Client: The target is an HK97 gp10 family phage protein from Brevundimonas, possibly just one domain of it. Its sequence is MAKGGLEGVERLARKLARMTPAVRKAAGQEVFMQAEEMAAQMRSIAPRADEPNDGEKVRDHIHVEEGRLGDVSYVVISDAKDAKGRPKAARVELGHKASNGRHVEPSPSFYPVVRSSQKRVKRRITAAMRRAIKKEAGL

The starting design is an 80-residue helical minibinder: MDIDEFDDSTVVKIMEIVFKVVSKNKWKGDKETEKKVRKELRKELKKIFSPELADILVTVLIKLFSVNKNFKEIIYLISD

Here is the predicted structure of the unmutated complex.
């Protein structure tokens, strides 16, 4: 005879709560791995010679940083700067008007990689969390 | 059948249902999307459990998301 589904449900809730640190860690590790893979893809398609052609190259400064949620979120950025110390990445990505009035065409490397990776990244993160749940449940 | 305790296989299925529904609806814990999330969780859980138990589970799972910091962060990650 059942003792009431509510007690079983409360035990479930406690079990799920105990599993959450491992699941969060697994998700964060996969987010980091996916960010590093995207950074590598962005480097591979970023222009070797970019505009403005002074200062640092966007390609050489693509890297992963911790994002808003600390060790479970990451961003891919380039902090390349021109000779005047001004950021270059957005101008290279989206296009701009040079100081001499010439239109510089976009040379996208970030948004195409993000768009092409979105479904795979979500699948990989979900799979990592599923593996962590099974491991914590003893499967 | 009545369940006094959920076995490990069932716990995995419940969590997979939660992640699927949360991700599909892009729920970030907001009240606007919560109604749809509750509906879909109930629909999926009724495939495994009685309607009465499914309703209890939905209530408990939504409460867990609201009070557990790790779950909130996990939800944010899979909905973003």
């Amino acid at each position: 005879m059942a003792k009431g589904g509510l007690e079983g449900v409360e035990r479930l809730a406690r079990k799920l709560a105990r599993m959450t640190p491992a699941v969060r860690k697994a998700a964060g590790q996969e987010v980091f791995m996916q960010a590093e893979e995207m950074a590598a893809q962005m480097r591979s398609i970023a222009p070797r010679a970019d505009e403005p052609n002074d200062g640092e190259k966007v390609r050489d400064h693509i890297h992963v940083e911790e994002g808003r949620l600390g060790d479970v979120s990451y961003v891919v950025i380039s902090d390349a700067k021109d000779a005047k110390g001004r950021p270059k990445a957005a101008r290279v990505e989206l296009g701009h008007k040079a100081s001499n009035g010439r239109h510089v065409e976009p040379s996208p490397s970030f948004y195409p990689v993000v768009r092409s990776s979105q479904k795979r990244v979500k699948r990989r993160i979900t799979a990592a969390m599923r593996r962590a749940i099974k491991k914590e449940a003893g499967l | 059948m009545d369940i006094d305790e959920f076995d490990d296989s069932t716990v995995v299925k419940i969590m997979e249902i939660v992640f699927k529904v949360v991700s599909k609806n892009k729920w970030k814990g907001d009240k606007e999307t919560e109604k749809k999330v509750r509906k879909e969780l109930r629909k999926e859980l009724k495939k495994i459990f009685s309607p009465e138990l499914a309703d209890i589970l939905v209530t408990v799972l939504i409460k867990l998301f609201s009070v557990n910091k790790n779950f909130k962060e996990i939800i944010y990650l899979i909905s973003d």

How does it sit?

Consultant: The binder's first, third and fourth helices cover a largely nonpolar surface that includes the target's V9, L12, L16, T20, M129 and I133. Around it, the binder's D8, E16 and E73 form salt bridges with the target's K15, R130 and R24, respectively. All structures here, and all verdicts on binding, are computed rather than measured.

Client: The first mutant is I14L/V60I. The binder's I14 rests against the target's L12, and V60 against its V9. What does this do to predicted affinity?

Consultant: It reduces it. The mutant has no reliable placement on the target, so its contacts are unknown. Even conservative changes of shape may disturb this patch. We keep the starting design.

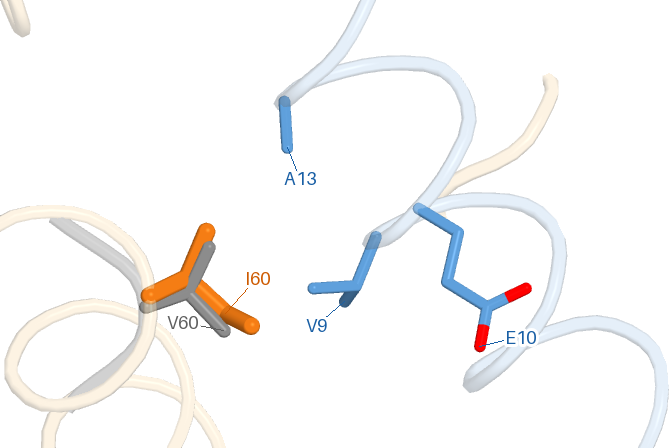
V60I near the target's V9, E10 and A13, with the old side chain gray, the new one orange and target residues blue. The close-ups each come from a single predicted structure, whose polar contacts are dashed; the text goes by what most predictions agree on, which may be fewer bonds.

Client: The binder's V11 touches the target's L12, while Y76 grazes its L69. Classify the predicted effect of V11L/Y76R on binding.

Consultant: Decreased, and the binding arrangement becomes uncertain. The longer leucine might crowd the target's L12, but the arginine could also be responsible. Both edits are dropped.

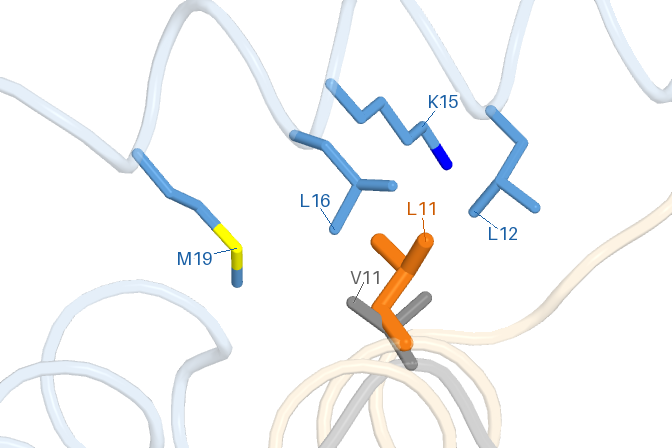
V11L beside the target's L12, K15, L16 and M19.

Client: The binder's F71 lies against the target's T20, and E73 pairs with its R24. Does F71W/E73Q tend to improve or spoil modelled binding?

Consultant: It tends to spoil it, leaving no trustworthy model of the complex. Tryptophan adds bulk and glutamine removes a charge, and their effects cannot be separated. Neither stays.

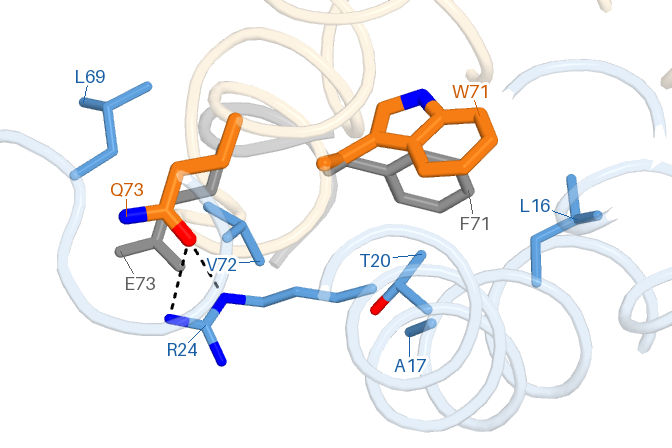
E73Q and F71W with the target's L16, A17, T20, R24, L69 and V72.

Client: The binder's F6 covers the target's G8, V9 and L12, and F71 meets its T20. True or false: F6K/F71Q strengthens predicted binding.

Consultant: False; it is predicted to weaken, with no dependable fit. Replacing aromatic rings with polar side chains probably sacrifices hydrophobic burial. The starting design remains the best design so far.

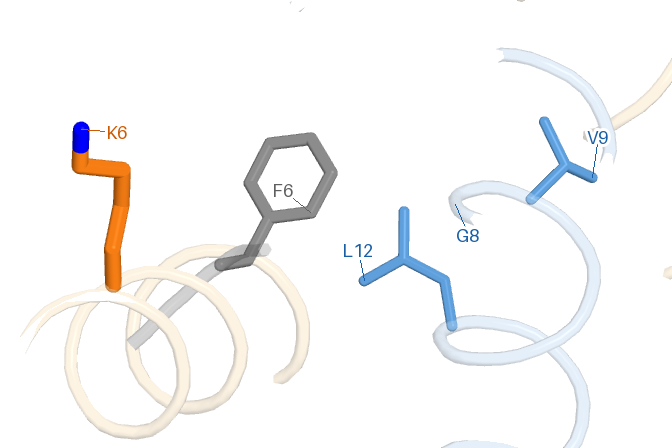
F6K next to the target's G8, V9 and L12.

Client: The binder's D8 pairs with the target's K15 and touches its A137 and L139, while E16 pairs with its R130. How does D8N/E16F look in the predictions?

Consultant: Promising: modelled binding improves. N8 hydrogen-bonds to the backbone of the target's A137, and F16 spreads across its R130, I133 and K134. Arginine and lysine have long nonpolar stems, so a ring lying there may help repay the lost salt bridges. Both edits are carried forward.

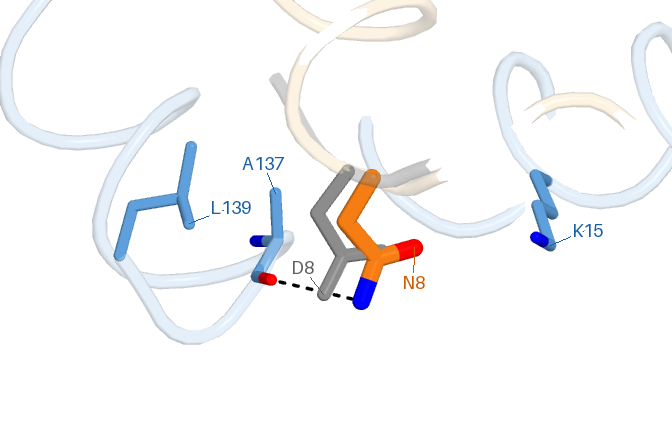
D8N with the target's K15, A137 and L139.

Client: Neither K20 nor T59 of the binder keeps up a contact with the target. Does K20D/T59D strengthen predicted binding?

Consultant: Yes, it does. D20 forms a salt bridge with the target's R130, while D59 stays off the interface. Swapping a positive charge for a negative one near that arginine is the likelier cause, though it is not tested alone. This becomes the best design so far.

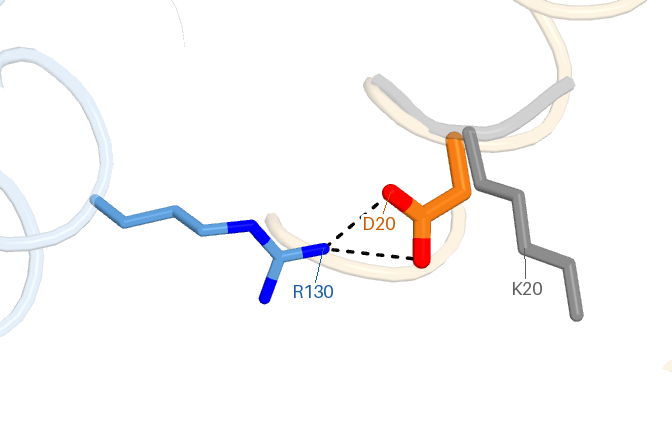
K20D and the target's R130.

Client: The binder's N8 bonds to the backbone of the target's A137, and F19 touches its V23 and I133. What does N8W/F19I do to expected affinity?

Consultant: It lowers it. W8 reaches the target's K15, M19 and A137 but loses the hydrogen bond, and I19 touches its M129 instead of V23 and I133. The new packing apparently fails to replace the old interactions, so both edits are discarded.

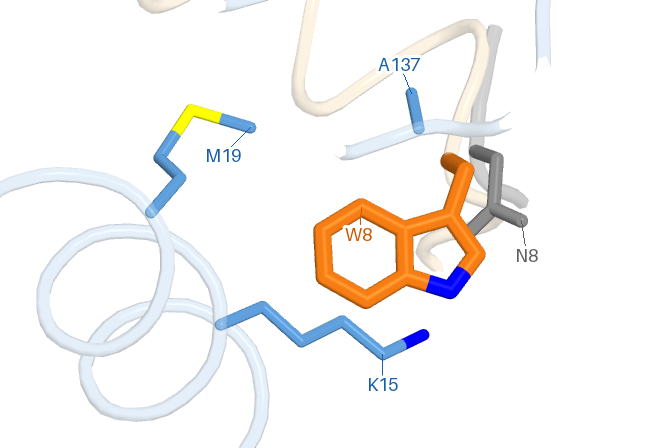
N8W among the target's K15, M19 and A137.

Client: The binder's I3, in the opening loop, and P51, in the third helix, have no lasting target contacts. How would you classify computed binding for I3V/P51G?

Consultant: Increased. The backbone of V3 hydrogen-bonds to the target's backbone at G5 and G8, and the binder's E73 gains contact with the target's L69. G51 makes no regular contact. The loop may settle better with a smaller side chain, though glycine's flexibility could also contribute. We keep both.

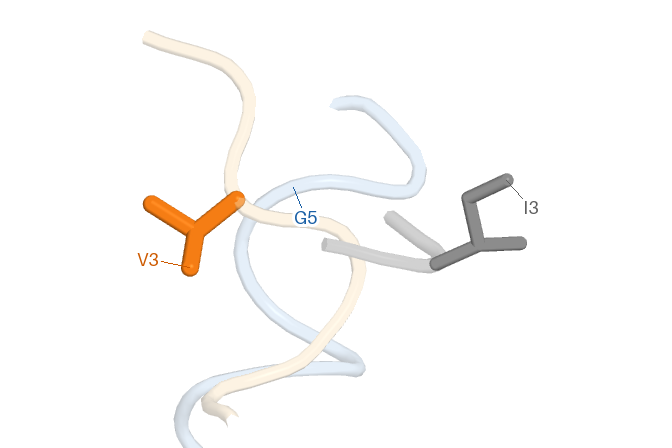
I3V near the target's G5, with the old binder laid onto the new pose.

Client: The binder's V12 nestles against the target's I133, K134 and L139, and L57 touches its V9. Does V12I/L57V improve or spoil predicted binding?

Consultant: It spoils it badly. I12 keeps its neighbours and adds the target's A137, while V57 trades the target's V9 for L12. The binder's V11 also loses the target's L12. Enlarging one side chain while shortening another may upset how the helices sit. Neither edit is kept.

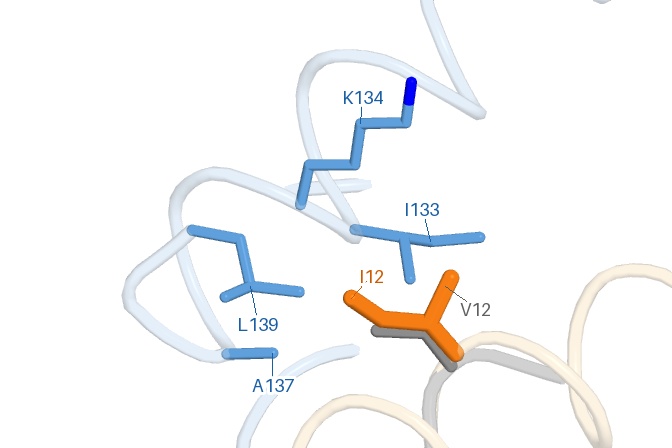
V12I against the target's I133, K134, A137 and L139.

Client: The binder's I56 contacts the target's L6 and V9, and F65 its L16. True or false: I56T/F65I strengthens modelled binding.

Consultant: True, the prediction improves. T56 retains only the target's V9, and I65 no longer holds any target contact. The binder's F71 regains the target's T20, but other contacts disappear, so the contacts do not explain the gain. This is now the best design so far.

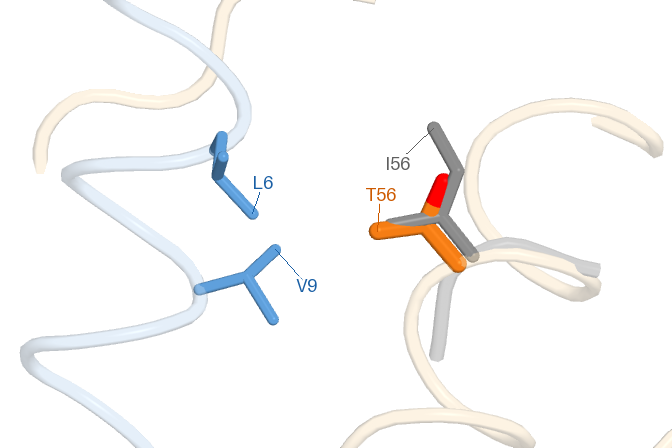
I56T beside the target's L6 and V9.

Client: The binder's F6 sits on the target's V9 and L12, and F71 on its T20. How does F6H/F71S look for predicted binding?

Consultant: Very poor; it deteriorates sharply, and no credible arrangement emerges. As with F6K/F71Q, both phenylalanines give way to more polar residues, suggesting that at least one needs to stay hydrophobic. Both phenylalanines remain.

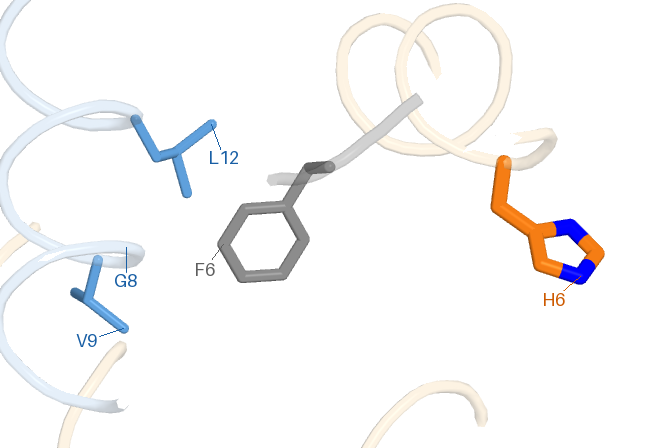
F6H near the target's G8, V9 and L12, with the mutant laid onto the earlier design's pose.

Client: The binder's E73 pairs with the target's R24, and L77 contacts its A27, V31, V72 and I125. Does E73Q/L77N strengthen expected binding?

Consultant: No, it is predicted to be much weaker. Q73 hydrogen-bonds to the target's R24 and touches its V72. N77 bonds to the backbone of that V72 but loses the rest of leucine's nonpolar neighbours. A polar amide probably suits that pocket poorly, though the lost charge may matter too. We drop both.

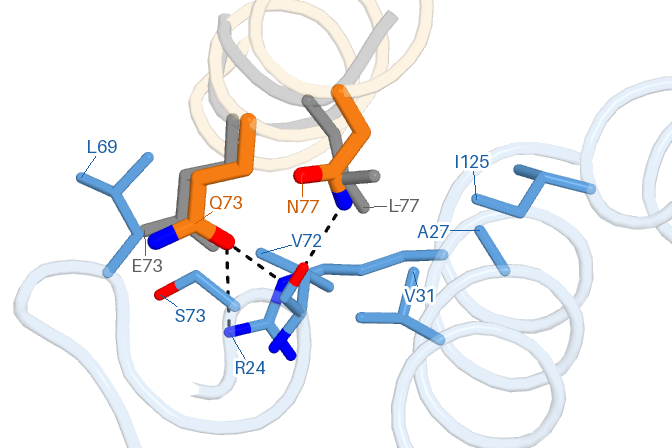
L77N and E73Q with the target's R24, A27, V31, L69, V72, S73 and I125.

Client: The binder's L57 touches the target's V9, and E73 has its salt bridge to the target's R24. What does L57I/E73T do to predicted affinity?

Consultant: It raises it. I57 spans the target's V9 and L12, and T73 rests against its R24 and V72. The binder's E5 and F6 also gain, respectively, a salt bridge and a backbone hydrogen bond to the target's K15. Better packing may be the reason, and the R24 salt bridge appears dispensable here. Both edits go forward.

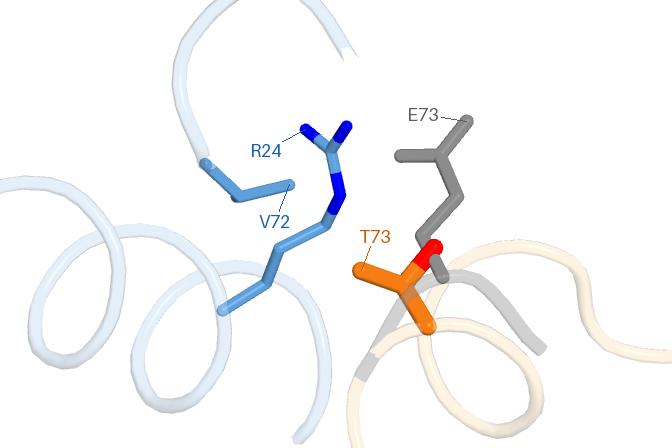
E73T with the target's R24 and V72.

Client: The binder's F16 lies across the target's R130, I133 and K134, and D20 pairs with that R130. Classify the modelled effect of F16I/D20F on binding.

Consultant: Greatly decreased. I16 reaches only the target's R130, and F20 finds no stable partner. Losing the ring's coverage and the salt bridge together probably accounts for it. The best design so far is unchanged.

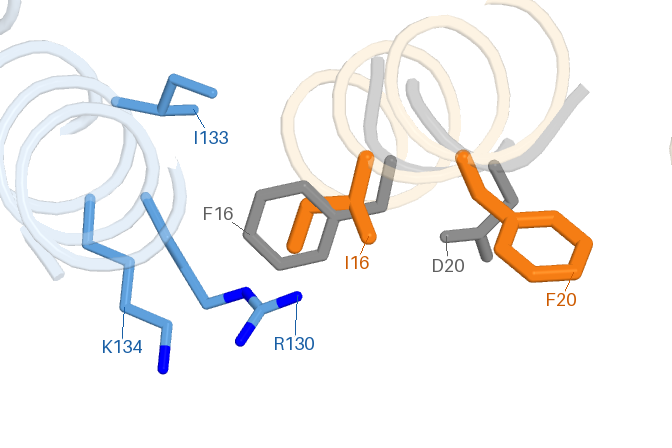
F16I and D20F near the target's R130, I133 and K134.

Client: The binder's D4 brushes the target's G4, G8 and R11, and N8 bonds to the backbone of its A137. Does D4E/N8F tend to help or harm predicted binding?

Consultant: It tends to harm it. E4 remains peripheral. F8, like tryptophan earlier, touches the target's K15, M19 and A137 without the hydrogen bond. That hints that a small polar group suits this spot better than a ring, although neither aromatic is tried alone. We retain D4 and N8.

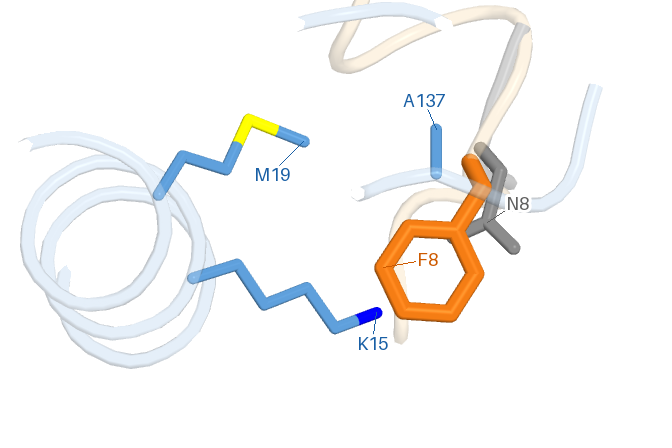
N8F among the target's K15, M19 and A137.

Client: The binder's F16 covers the target's R130, I133 and K134, while D80 skims its K122. True or false: F16W/D80E strengthens computed binding.

Consultant: False; the prediction is weaker. W16 touches the target's R130 and K134 and hydrogen-bonds to the R130 backbone, but loses I133. E80 still only skims the target's K122. Phenylalanine seems to fit this surface better than the larger ring, so the mutant is set aside.

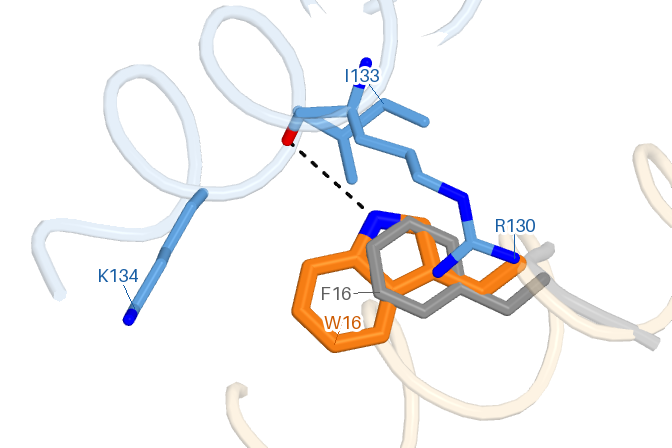
F16W against the target's R130, I133 and K134.

Client: The binder's F71 meets the target's T20, and L77 now lightly touches its A27, V72 and M129. How does F71Y/L77D look for modelled binding?

Consultant: Very poor, with a steep predicted decline. The binder shifts: Y71 moves to the target's M129, D77 grazes its V76, I77 and F110, and T73 loses the target's R24 and V72. A charge in nonpolar surroundings may drive the shift, though tyrosine's hydroxyl could contribute. Neither edit is kept.

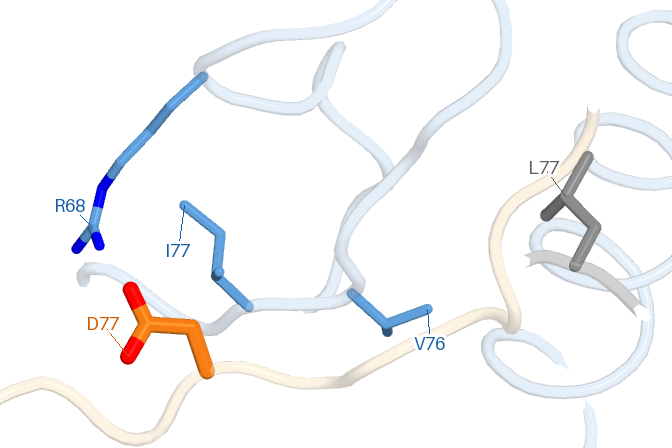
L77D near the target's R68, V76 and I77, with the old binder laid onto the new pose.

Client: Which design is best overall?

Consultant: The one carrying I3V/D8N/E16F/K20D/P51G/I56T/L57I/T59D/F65I/E73T. It is predicted to bind far better than the start, with a confidently modelled interface. Its sequence is MDVDEFDNSTVVKIMFIVFDVVSKNKWKGDKETEKKVRKELRKELKKIFSGELADTIVDVLIKLISVNKNFKTIIYLISD

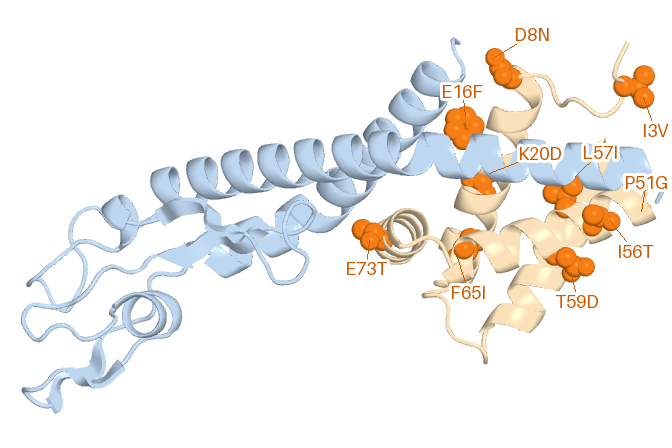
The whole final complex, with the target pale blue, the binder pale orange and side chains that differ from the start as orange spheres.

Client: What does this target want from a binder?

Consultant: The predictions favor a closely fitted hydrophobic core. The binder's F6, V11, I14, I57 and V60 cover the target's V9 and L12 patch, and M15 and L64 meet its L16. The binder's V12, F16 and F19 gather around the target's I133, while F71 and I74 lie against its T20.

At the rim, they favor asparagine at binder position 8 for the target's A137 backbone, acids at 5 and 20 for its K15 and R130, and threonine at 73 against its R24 and V72.

They disfavor aromatics at binder position 8, isoleucine or tryptophan replacing F16, polar replacements for F6 and F71 together, and polar or charged residues at 77. Every edit comes paired with another, so these preferences for individual positions remain inferences.